# Reading a Binder Surface on a Dynein Light Chain: Worked Problems

## The surface being covered

The binder covers a patch of the target made mostly from the faces of its β-strands and a loop beside them. Nonpolar side chains, many of them aromatic, fill much of the patch, while acidic and basic residues lie around them. The target is a dynein light chain from Opisthorchiidae, a family of flukes. The binder is an 89-residue miniprotein.

Target sequence: MSEQNATVKVCDMNEQKKSKVVQLAQEAVSRFNSSKEIAGYLKTKLEEAYEGNWHCIVGRDFGSKISQEEGNFIFFYIGDRAFQMYKFG

Starting binder sequence: VRYERRAAPVVDPESGVELLSFTVAEADGRVLVVAEVRRTDLDASARAVERYAREAARRLGAPRVTGMNAINVDDDGERYPVFTVFFSR

This is the structural model for those sequences.
């Protein structure tokens, strides 16, 4: 449905990983309402699918500045909820 | 090498901004700083976070900012900005 569409603002990932991350985020919002629970679910799922330490921040975005990023970073919206996910390490 | 450090709350004397948490991680010449800030003037908060993050990253050999973002996290009806700053050599 239309509420599941993601609007990607910044992405430094290949298309396969980008699609997986967005799919996991769509699943998370269908299962949980809390930003904390959504972020935890995403961290768990990303670390199951990919190597490394993943960091997930979920919330209601407000006018933020986003600069150039390096490797395995994505920032996108589903509805009014912002998702920032990245691998570090 | 990876570092994670949680600092006690710090009040920036220049701006009066209160950093509620400040964590620093380092890997392969890259540094990641994540800071939670007591809700206040967003521009002042960004400048304070960047100043402290640059100091930490410079000490770790990664003085070049490669990204910065802020997300307003919604945690049980409380909203506060979380800043993420990325560095490299």
């Amino acid at each position: 449905m239309s509420e599941q569409n993601a609007t990607v603002k910044v992405c430094d990932m290949n298309e396969q990983k980008k699609s997986k991350v967005v799919q996991l985020a769509q699943e998370a919002v269908s299962r949980f309402n809390s930003s904390k629970e959504i972020a935890g679910y995403l961290k768990t799922k990303l670390e199951e699918a990919y190597e490394g330490n993943w960091h997930c921040i979920v919330g209601r975005d407000f006018g933020s500045k986003i600069s150039q990023e390096e490797g395995n970073f994505i920032f996108f919206y589903i509805g009014d909820r912002a998702f920032q996910m990245y691998k570090f390490g | 090498v990876r570092y994670e450090r949680r600092a006690a709350p710090v009040v920036d004397p220049e701006s009066g901004v209160e950093l509620l948490s400040f964590t620093v991680a380092e890997a392969d010449g890259r540094v990641l700083v994540v800071a939670e800030v007591r809700r206040t003037d967003l521009d002042a908060s960004a400048r304070a976070v960047e100043r402290y993050a640059r100091e930490a990253a410079r000490r770790l050999g990664a003085p070049r900012v490669t990204g910065m973002n802020a997300i307003n996290v919604d945690d049980d009806g409380e909203r506060y900005p979380v800043f993420t700053v990325f560095f490299s050599r």

The target's aromatic residues here include Phe62, Phe73, Phe75, Tyr86 and Phe88. Its loop from Phe62 to Ser67 is largely polar, Glu69 and Glu70 add negative charge, and Lys36 and Arg60 add positive charge. The starting binder meets this patch with strands 3 to 6 and with Leu42 of helix 1.

The structures and the changes in binding are all computed by a model; none was measured in a lab. Each variant is compared with the baseline, the best design so far, and replaces it only if predicted to bind better.

## Strands 4 and 5, from Phe88 to the Ser64 loop

Problem: Binder Val31, in strand 4, is trimmed to alanine. Is the V31A variant predicted to strengthen or weaken binding to the target?

Solution: Neither; predicted binding stays about the same, and the baseline is kept. Val31 makes only slight contact with target Phe88, and Ala31 does the same. The smaller side chain probably costs little because the valine contributed little here.

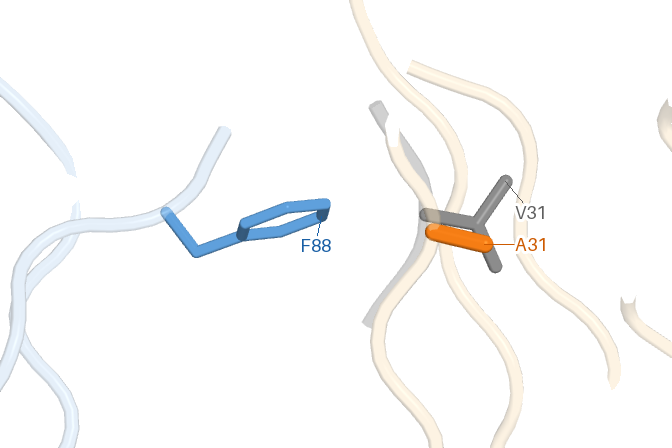
Close-up of V31A beside target Phe88, with the old side chain in gray, the new one in orange and the target's residue in blue. Here and below, any dashes link polar atoms that lie close in one sampled model; the description keeps to bonds found in a majority of the models.

Problem: Binder Asn69, in strand 5, becomes phenylalanine. Claim: the N69F variant and the baseline are predicted to bind the target about equally. True or false?

Solution: True, about equally, so Asn69 stays. The asparagine hydrogen-bonds to target Ser64 and Gln84 and touches Ile66. Phe69 instead lies against Lys65, Gln68 and Phe73, and pairs with Ser64 through its backbone. A plausible reading is that new nonpolar contact offsets the lost polar bonds.

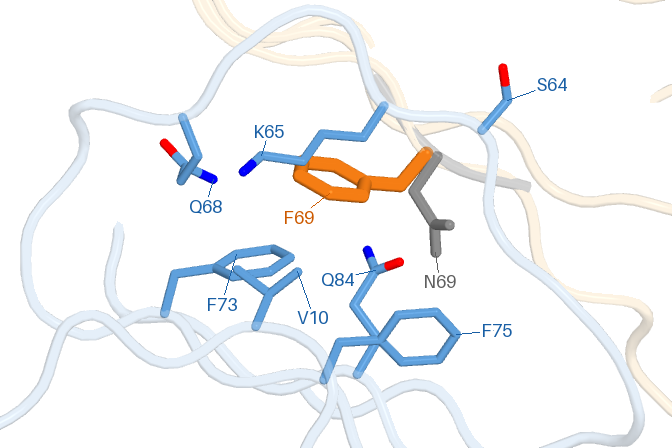
Close-up of N69F with target residues Val10, Ser64, Lys65, Gln68, Phe73, Phe75 and Gln84.

Problem: Four replacements arrive together: A27F in strand 3, G67L and A70K in strand 5, and V82L in strand 6. Compared with the baseline, is this variant predicted to have improved binding to the target?

Solution: No, predicted binding has declined, and none of the four is kept. In the baseline, Ala27 rests on target Phe88 and Val82 on Ile57, while Gly67 and Ala70 touch the loop only lightly. The model finds no reliable placement for the variant, so its new contacts cannot be read. Three of the replacements add considerable bulk, which may crowd the interface, but the test cannot say which one matters.

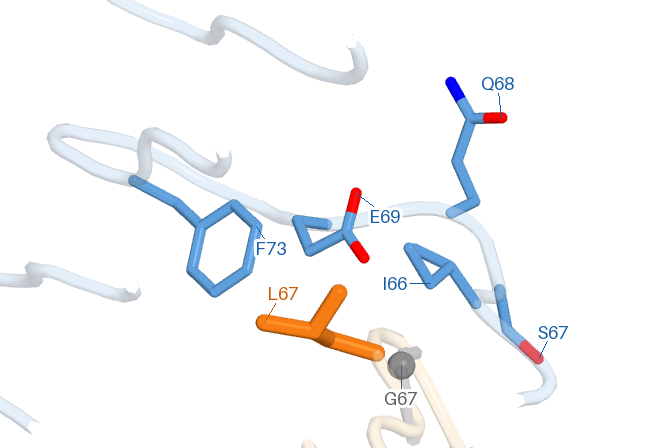
Close-up of G67L, the variant laid onto the earlier design's pose, with target residues Ile66, Ser67, Gln68, Glu69 and Phe73.

Problem: L42K in helix 1 is combined with M68F, A70L and I71Y in strand 5. Is this variant predicted to strengthen or weaken binding to the target?

Solution: Predicted to weaken it; the baseline stands. Leu42 covers target Phe62, and Ile71 sits among Ile57, Gly59 and Phe75. Met68 and Ala70 have only light contacts. The variant's placement is too uncertain to show what replaces them. Lysine puts a charge where leucine met an aromatic ring, a likely mismatch, though the other three changes may be equally responsible.

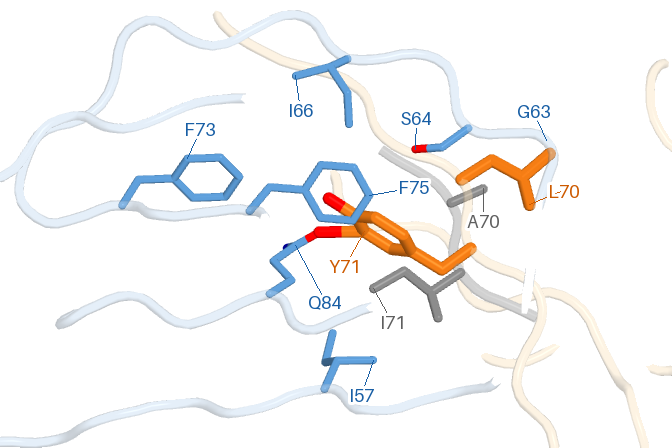
Close-up of I71Y and A70L with target residues Ile57, Gly63, Ser64, Ile66, Phe73, Phe75 and Gln84.

## Strands 3 and 4, facing Tyr86 and Phe88

Problem: Binder Leu32, in strand 4, is replaced by tryptophan. Claim: the L32W variant and the baseline are predicted to bind the target about equally. True or false?

Solution: False; the variant is predicted to bind worse, and Leu32 remains. Leucine touches target Tyr86 and Phe88. Although tryptophan is aromatic like its neighbors, the model cannot place this variant with confidence. Its much larger side chain may simply be too big for the space.

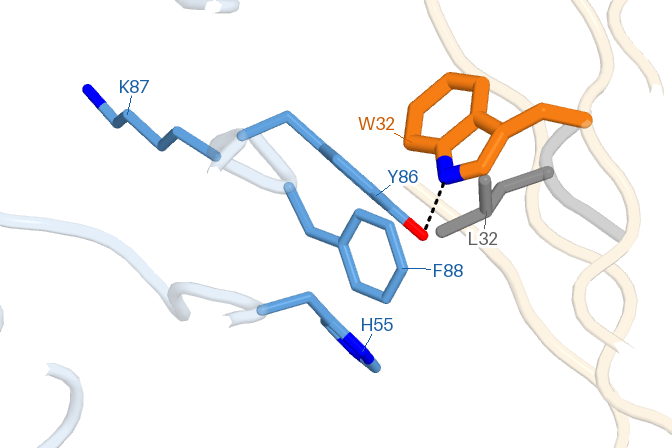
Close-up of L32W with target residues His55, Tyr86, Lys87 and Phe88.

Problem: Binder Ala27, in strand 3, becomes serine. Compared with the baseline, is the A27S variant predicted to have improved binding to the target?

Solution: No, predicted binding is on a par, and alanine is kept. Either residue rests on target Phe88, and serine is only slightly larger. Elsewhere, binder Asp74 gains a salt bridge with target Arg60, while Leu42, Asn72 and Pro81 lose contact with Phe62. These shifts may offset one another.

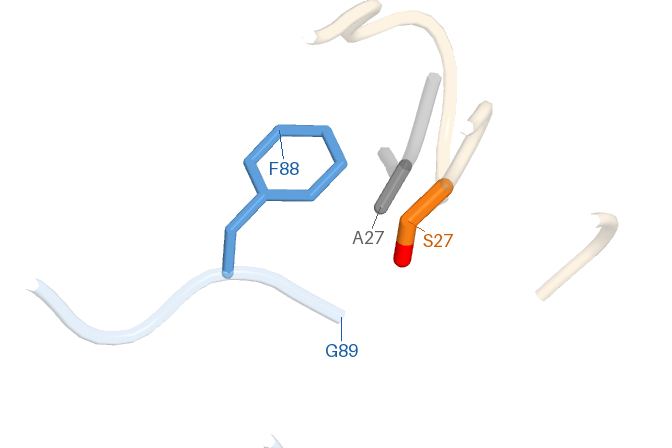
Close-up of A27S with target residues Phe88 and Gly89.

Problem: R2E, in a loop, is joined by A25E in strand 3, L42P in helix 1 and I71S in strand 5. Is this variant predicted to strengthen or weaken binding to the target?

Solution: Predicted to weaken it, so all four are dropped. Arg2 has no lasting contact with the target, but Ala25 rests on Phe88, Leu42 on Phe62, and Ile71 on Ile57, Gly59 and Phe75. The variant's own arrangement is unclear. Three nonpolar contacts are altered at once, and losing that greasy surface is a likely cause, though no single replacement can be blamed.

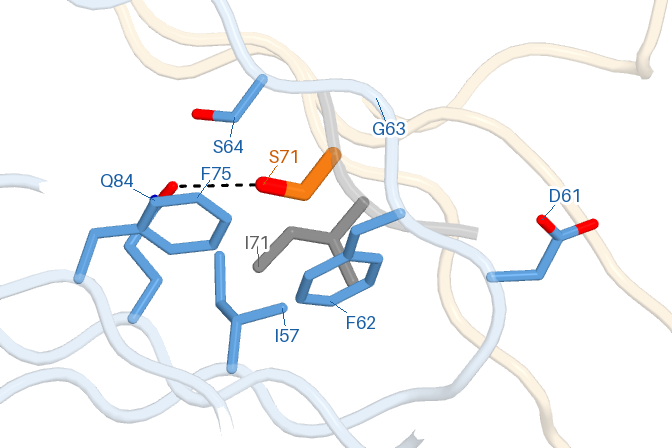
Close-up of I71S with target residues Ile57, Asp61, Phe62, Gly63, Ser64, Phe75 and Gln84.

## From the polar loop to Tyr86

Problem: Binder Asn69, in strand 5, is lengthened to glutamine. Claim: the N69Q variant and the baseline are predicted to bind the target about equally. True or false?

Solution: False; the variant is predicted to bind worse, and Asn69 stays. Asparagine hydrogen-bonds to target Ser64 and Gln84. Glutamine carries the same amide group on a longer side chain, yet the model gives no dependable view of its contacts. The added length may spoil the fit.

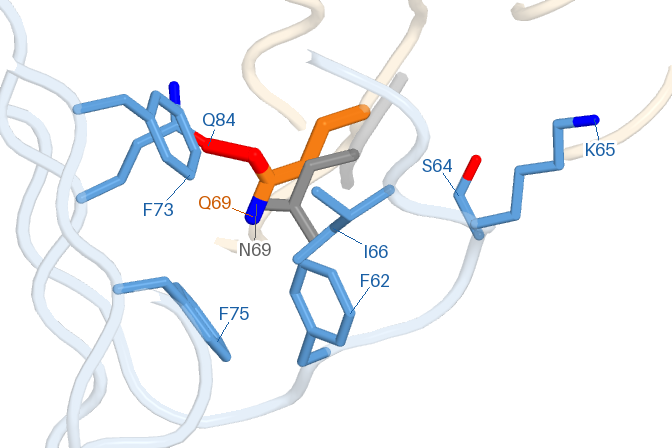
Close-up of N69Q with target residues Phe62, Ser64, Lys65, Ile66, Phe73, Phe75 and Gln84.

Problem: Binder Leu32, in strand 4, is now replaced by histidine. Compared with the baseline, is the L32H variant predicted to have improved binding to the target?

Solution: Yes, predicted binding has improved by a large margin, and His32 joins the baseline. It keeps leucine's contacts with target Tyr86 and Phe88, adds His55, and hydrogen-bonds to Tyr86. Histidine's mix of ring and polar groups probably suits this spot. Elsewhere, binder Arg79 gains a salt bridge with target Asp61 and Asn72 also bonds to Asp61, so His32's own contacts may not explain the whole gain.

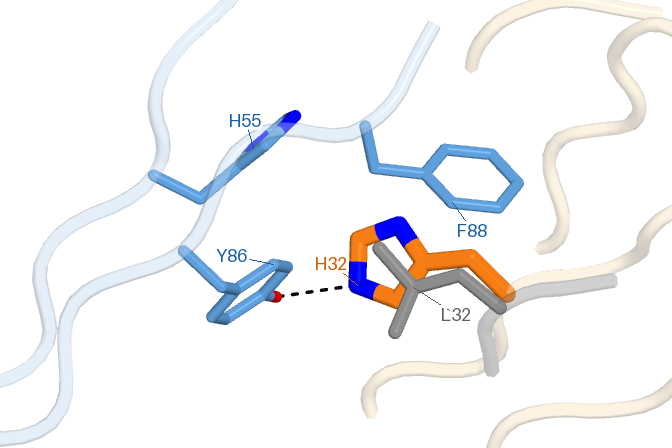
Close-up of L32H with target residues His55, Tyr86 and Phe88.

## Strand 5 along Ile57 to Phe75

Problem: Binder Val73, in strand 5, is cut back to alanine. Is the V73A variant predicted to strengthen or weaken binding to the target?

Solution: Predicted to weaken it, so valine is kept. Val73 lightly touches target Ile57, Val58 and Gly59; Ala73 reaches only the last two. The smaller nonpolar surface may account for the decline, though these contacts are faint.

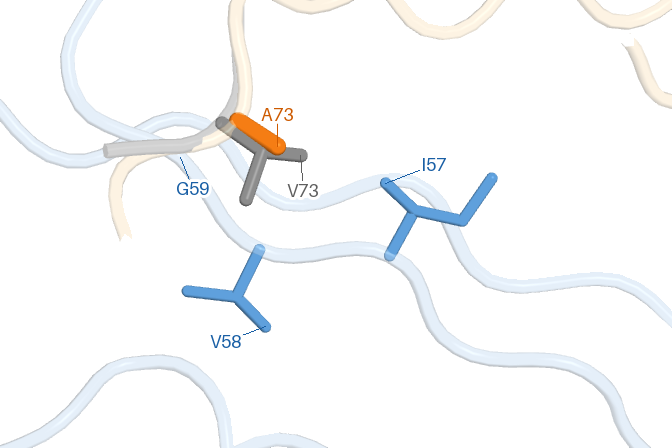
Close-up of V73A with target residues Ile57, Val58 and Gly59.

Problem: N69T, A70P and N72E in strand 5 are combined with P81W in strand 6. Claim: this variant and the baseline are predicted to bind the target about equally. True or false?

Solution: False; the variant is predicted to bind better, and all four replacements are carried forward. Thr69 touches target Ser64, Ile66, Phe75 and Gln84, where Asn69 had reached only Phe75, and it hydrogen-bonds to Gln84. Pro70 covers Phe62, Gly63 and Ser64. Glu72 gives up Asn72's hydrogen bond to Asp61 but gains contact with Phe62. Trp81 also covers Phe62, where Pro81 had no steady contact. More nonpolar cover over Phe62 is a likely benefit, but credit cannot yet be divided.

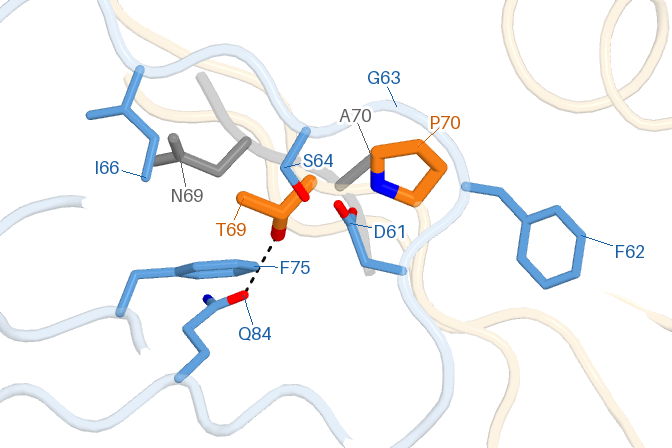
Close-up of N69T and A70P with target residues Asp61, Phe62, Gly63, Ser64, Ile66, Phe75 and Gln84.

Problem: H32S in strand 4 accompanies G67V, P70F and E72Y in strand 5. Compared with the baseline, is this variant predicted to have improved binding to the target?

Solution: No, predicted binding has declined sharply, and the baseline is unchanged. His32 rests on target Tyr86 and Phe88, Pro70 on Phe62, Gly63 and Ser64, and Glu72 on Phe62. Gly67 contributes little. No trustworthy arrangement emerges for the variant. Serine offers far less surface than histidine to the two rings, a possible factor among four that remain entangled.

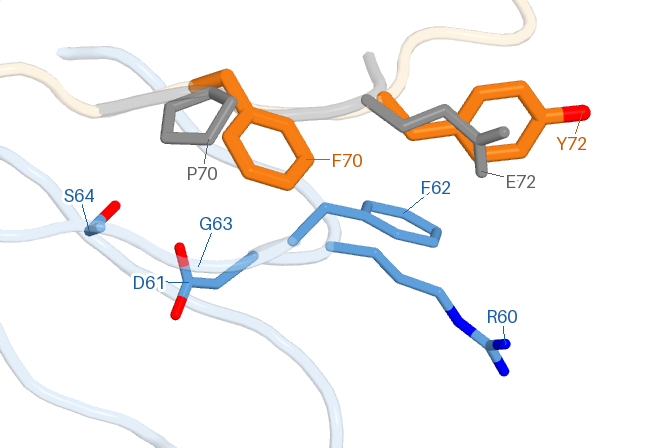
Close-up of P70F and E72Y, the variant laid onto the earlier design's pose, with target residues Arg60, Asp61, Phe62, Gly63 and Ser64.

Problem: Binder Thr69, in strand 5, becomes leucine. Is the T69L variant predicted to strengthen or weaken binding to the target?

Solution: Neither; predicted binding stays about the same, and threonine is kept. Leu69 retains contact with target Ser64, Ile66, Phe75 and Gln84 and adds Phe73, but loses the hydrogen bond to Gln84. Extra nonpolar contact may pay for the missing polar one.

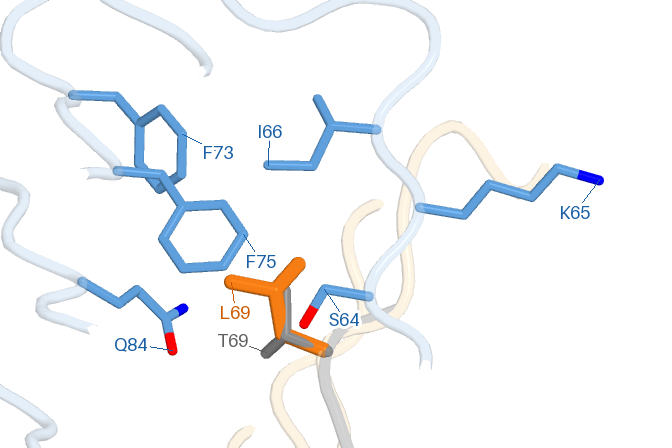
Close-up of T69L with target residues Ser64, Lys65, Ile66, Phe73, Phe75 and Gln84.

Problem: R30L in strand 4 is tested with R64N, G67Y and I71T in strand 5. Claim: this variant and the baseline are predicted to bind the target about equally. True or false?

Solution: False; the variant is predicted to bind far worse, and nothing is carried forward. Ile71 lies against target Ile57, Gly59, Phe75 and Gln84, while Arg30 rests on Phe88. Arg64 has no steady contact, and Gly67 only a faint one. The new contacts cannot be resolved. Two positive charges vanish near an acidic part of the target, which may hurt, but so may the other changes.

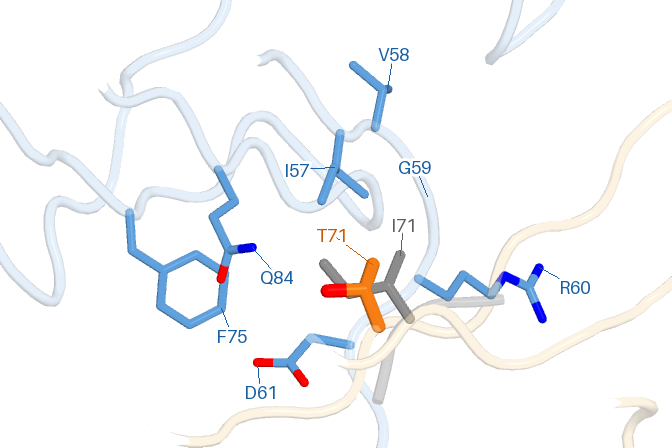
Close-up of I71T with target residues Ile57, Val58, Gly59, Arg60, Asp61, Phe75 and Gln84.

Problem: H32L, T69N, P70A and E72N together restore four starting residues, leaving Trp81 as the only difference from the starting design. Compared with the baseline, is this variant predicted to have improved binding to the target?

Solution: No, predicted binding is on a par, so the baseline keeps His32, Thr69, Pro70 and Glu72. The binder's placement shifts. Leu32 still touches target Tyr86 and Phe88, Asn69 bonds to Gln68 and the backbone of Ser67, Ala70 pairs with Gly63, and Asn72 bonds to Asp61. Since Trp81 alone separates this design from the much weaker starting one, its broad nonpolar surface probably accounts for much of the predicted gain.

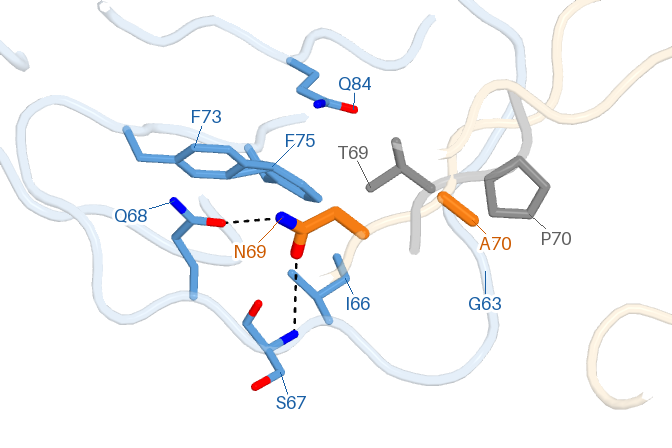
Close-up of T69N and P70A with target residues Gly63, Ile66, Ser67, Gln68, Phe73, Phe75 and Gln84.

## Strand 6 beside Ile57

Problem: Binder Val82, in strand 6, becomes isoleucine. Is the V82I variant predicted to strengthen or weaken binding to the target?

Solution: Neither; predicted binding stays about the same, and valine remains. Both side chains rest on target Ile57. They are similar in shape and equally nonpolar, so the small difference in size seems not to matter.

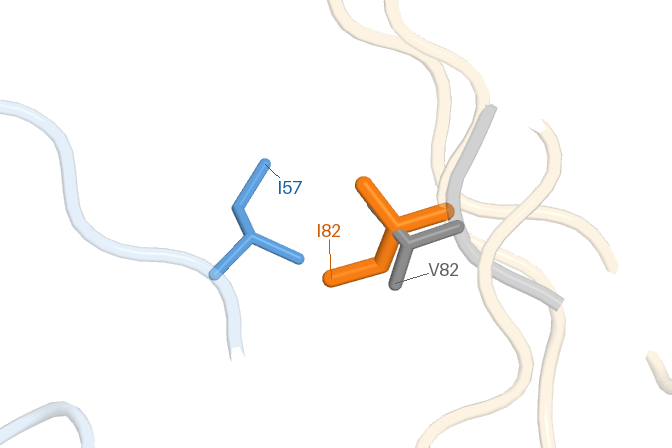
Close-up of V82I with target residue Ile57.

## The start of strand 5, near Lys65 and Glu70

Problem: Binder Met68, in strand 5, is replaced by valine. Claim: the M68V variant and the baseline are predicted to bind the target about equally. True or false?

Solution: False; the variant is predicted to bind better, and Val68 joins the baseline. Both residues pair with target Lys65 through their backbones. The one gain elsewhere is backbone pairing between binder Asp74 and target Lys36. The contacts at position 68 do not explain the improvement.

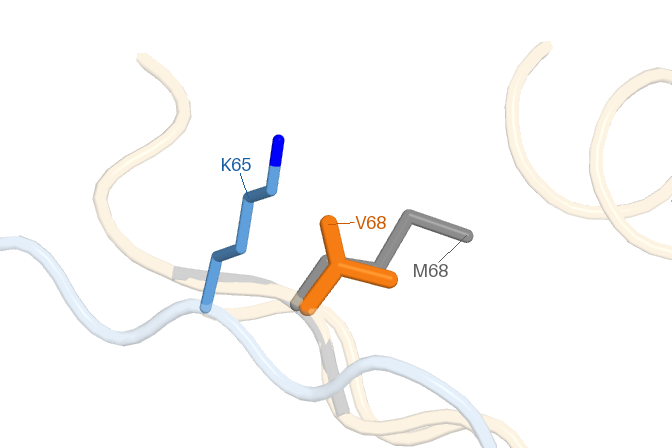
Close-up of M68V with target residue Lys65.

Problem: Binder Thr66, in strand 5, becomes tyrosine. Compared with the baseline, is the T66Y variant predicted to have improved binding to the target?

Solution: Yes, predicted binding has improved, and Tyr66 is carried forward. Thr66 pairs with target Ser67, touches Gln68 and hydrogen-bonds to Glu70. Tyr66 keeps the pairing and the bond to Glu70 while spreading over Glu69 and Glu70. Its larger side chain, still bearing a hydroxyl, probably helps. Nearby, binder Arg64 gains a salt bridge with Glu69, and His32 now touches Glu70.

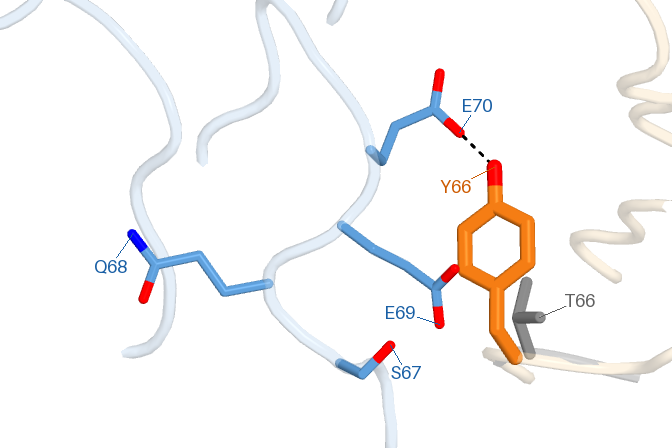
Close-up of T66Y with target residues Ser67, Gln68, Glu69 and Glu70.

Problem: Binder Arg64, in strand 5, is replaced by proline. Is the R64P variant predicted to strengthen or weaken binding to the target?

Solution: Predicted to weaken it, and by a large margin; Arg64 stays. The arginine forms a salt bridge with target Glu69, whereas Pro64 has no steady contact. Binder Arg30 also loses its hydrogen bond to the backbone of Glu69, and His32 loses its contacts with Glu70. Removing a positive charge beside acidic residues is the likely reason.

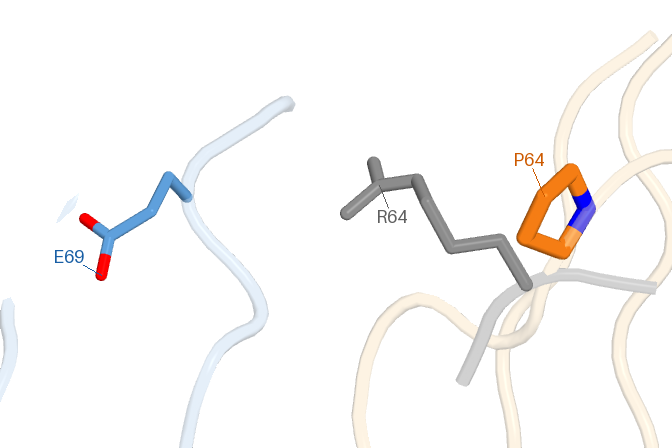
Close-up of R64P with target residue Glu69.

## The finished complex

The best design overall is the T66Y variant, which also carries L32H, N69T, A70P, N72E, P81W and M68V. It is predicted to bind far better than the starting design.

Best binder sequence: VRYERRAAPVVDPESGVELLSFTVAEADGRVHVVAEVRRTDLDASARAVERYAREAARRLGAPRVYGVTPIEVDDDGERYWVFTVFFSR

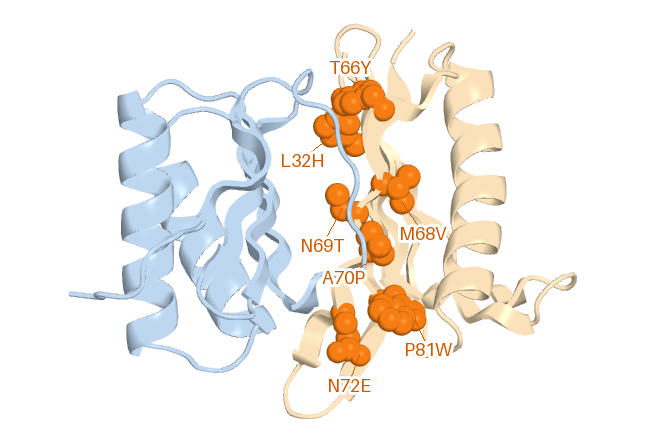
The whole complex, with the target in pale blue, the binder in pale orange, and the side chains that differ from the start shown as orange spheres.

## What this target wants from a binder

The predictions favor nonpolar cover over target Phe62, supplied by binder Leu42, Pro70 and Trp81. Trp81 has the clearest support. Lysine or proline at 42, and lysine, leucine or phenylalanine at 70, appear only in weaker combinations, so the case against each is suggestive.

Near target Ile57 and Phe75, a nonpolar side chain at 71 looks sensible: isoleucine is kept throughout, while tyrosine, serine and threonine occur only in mixed variants that decline. Val73 is worth keeping over alanine, and position 82 accepts valine or isoleucine.

Against target Phe88, small residues at 25 and 27 serve well. Position 32 favors histidine over leucine in the starting background, but that advantage disappears in the combination that restores four starting residues. Tryptophan there is best avoided.

Position 69 is tolerant: threonine and leucine are predicted to perform alike, as are asparagine and phenylalanine in the earlier background, but glutamine does worse. Valine is favored at 68, for reasons the contacts leave open.

Charge should complement the target. Arg64 and Arg30 face Glu69 and Glu70, where Tyr66 adds both contact and a hydrogen bond. On the basic side, Glu72 and Asp75 form salt bridges with Arg60 and Lys36 in the best model, although neither has been tested alone. Above all, the predictions advise against giving up Arg64 for proline.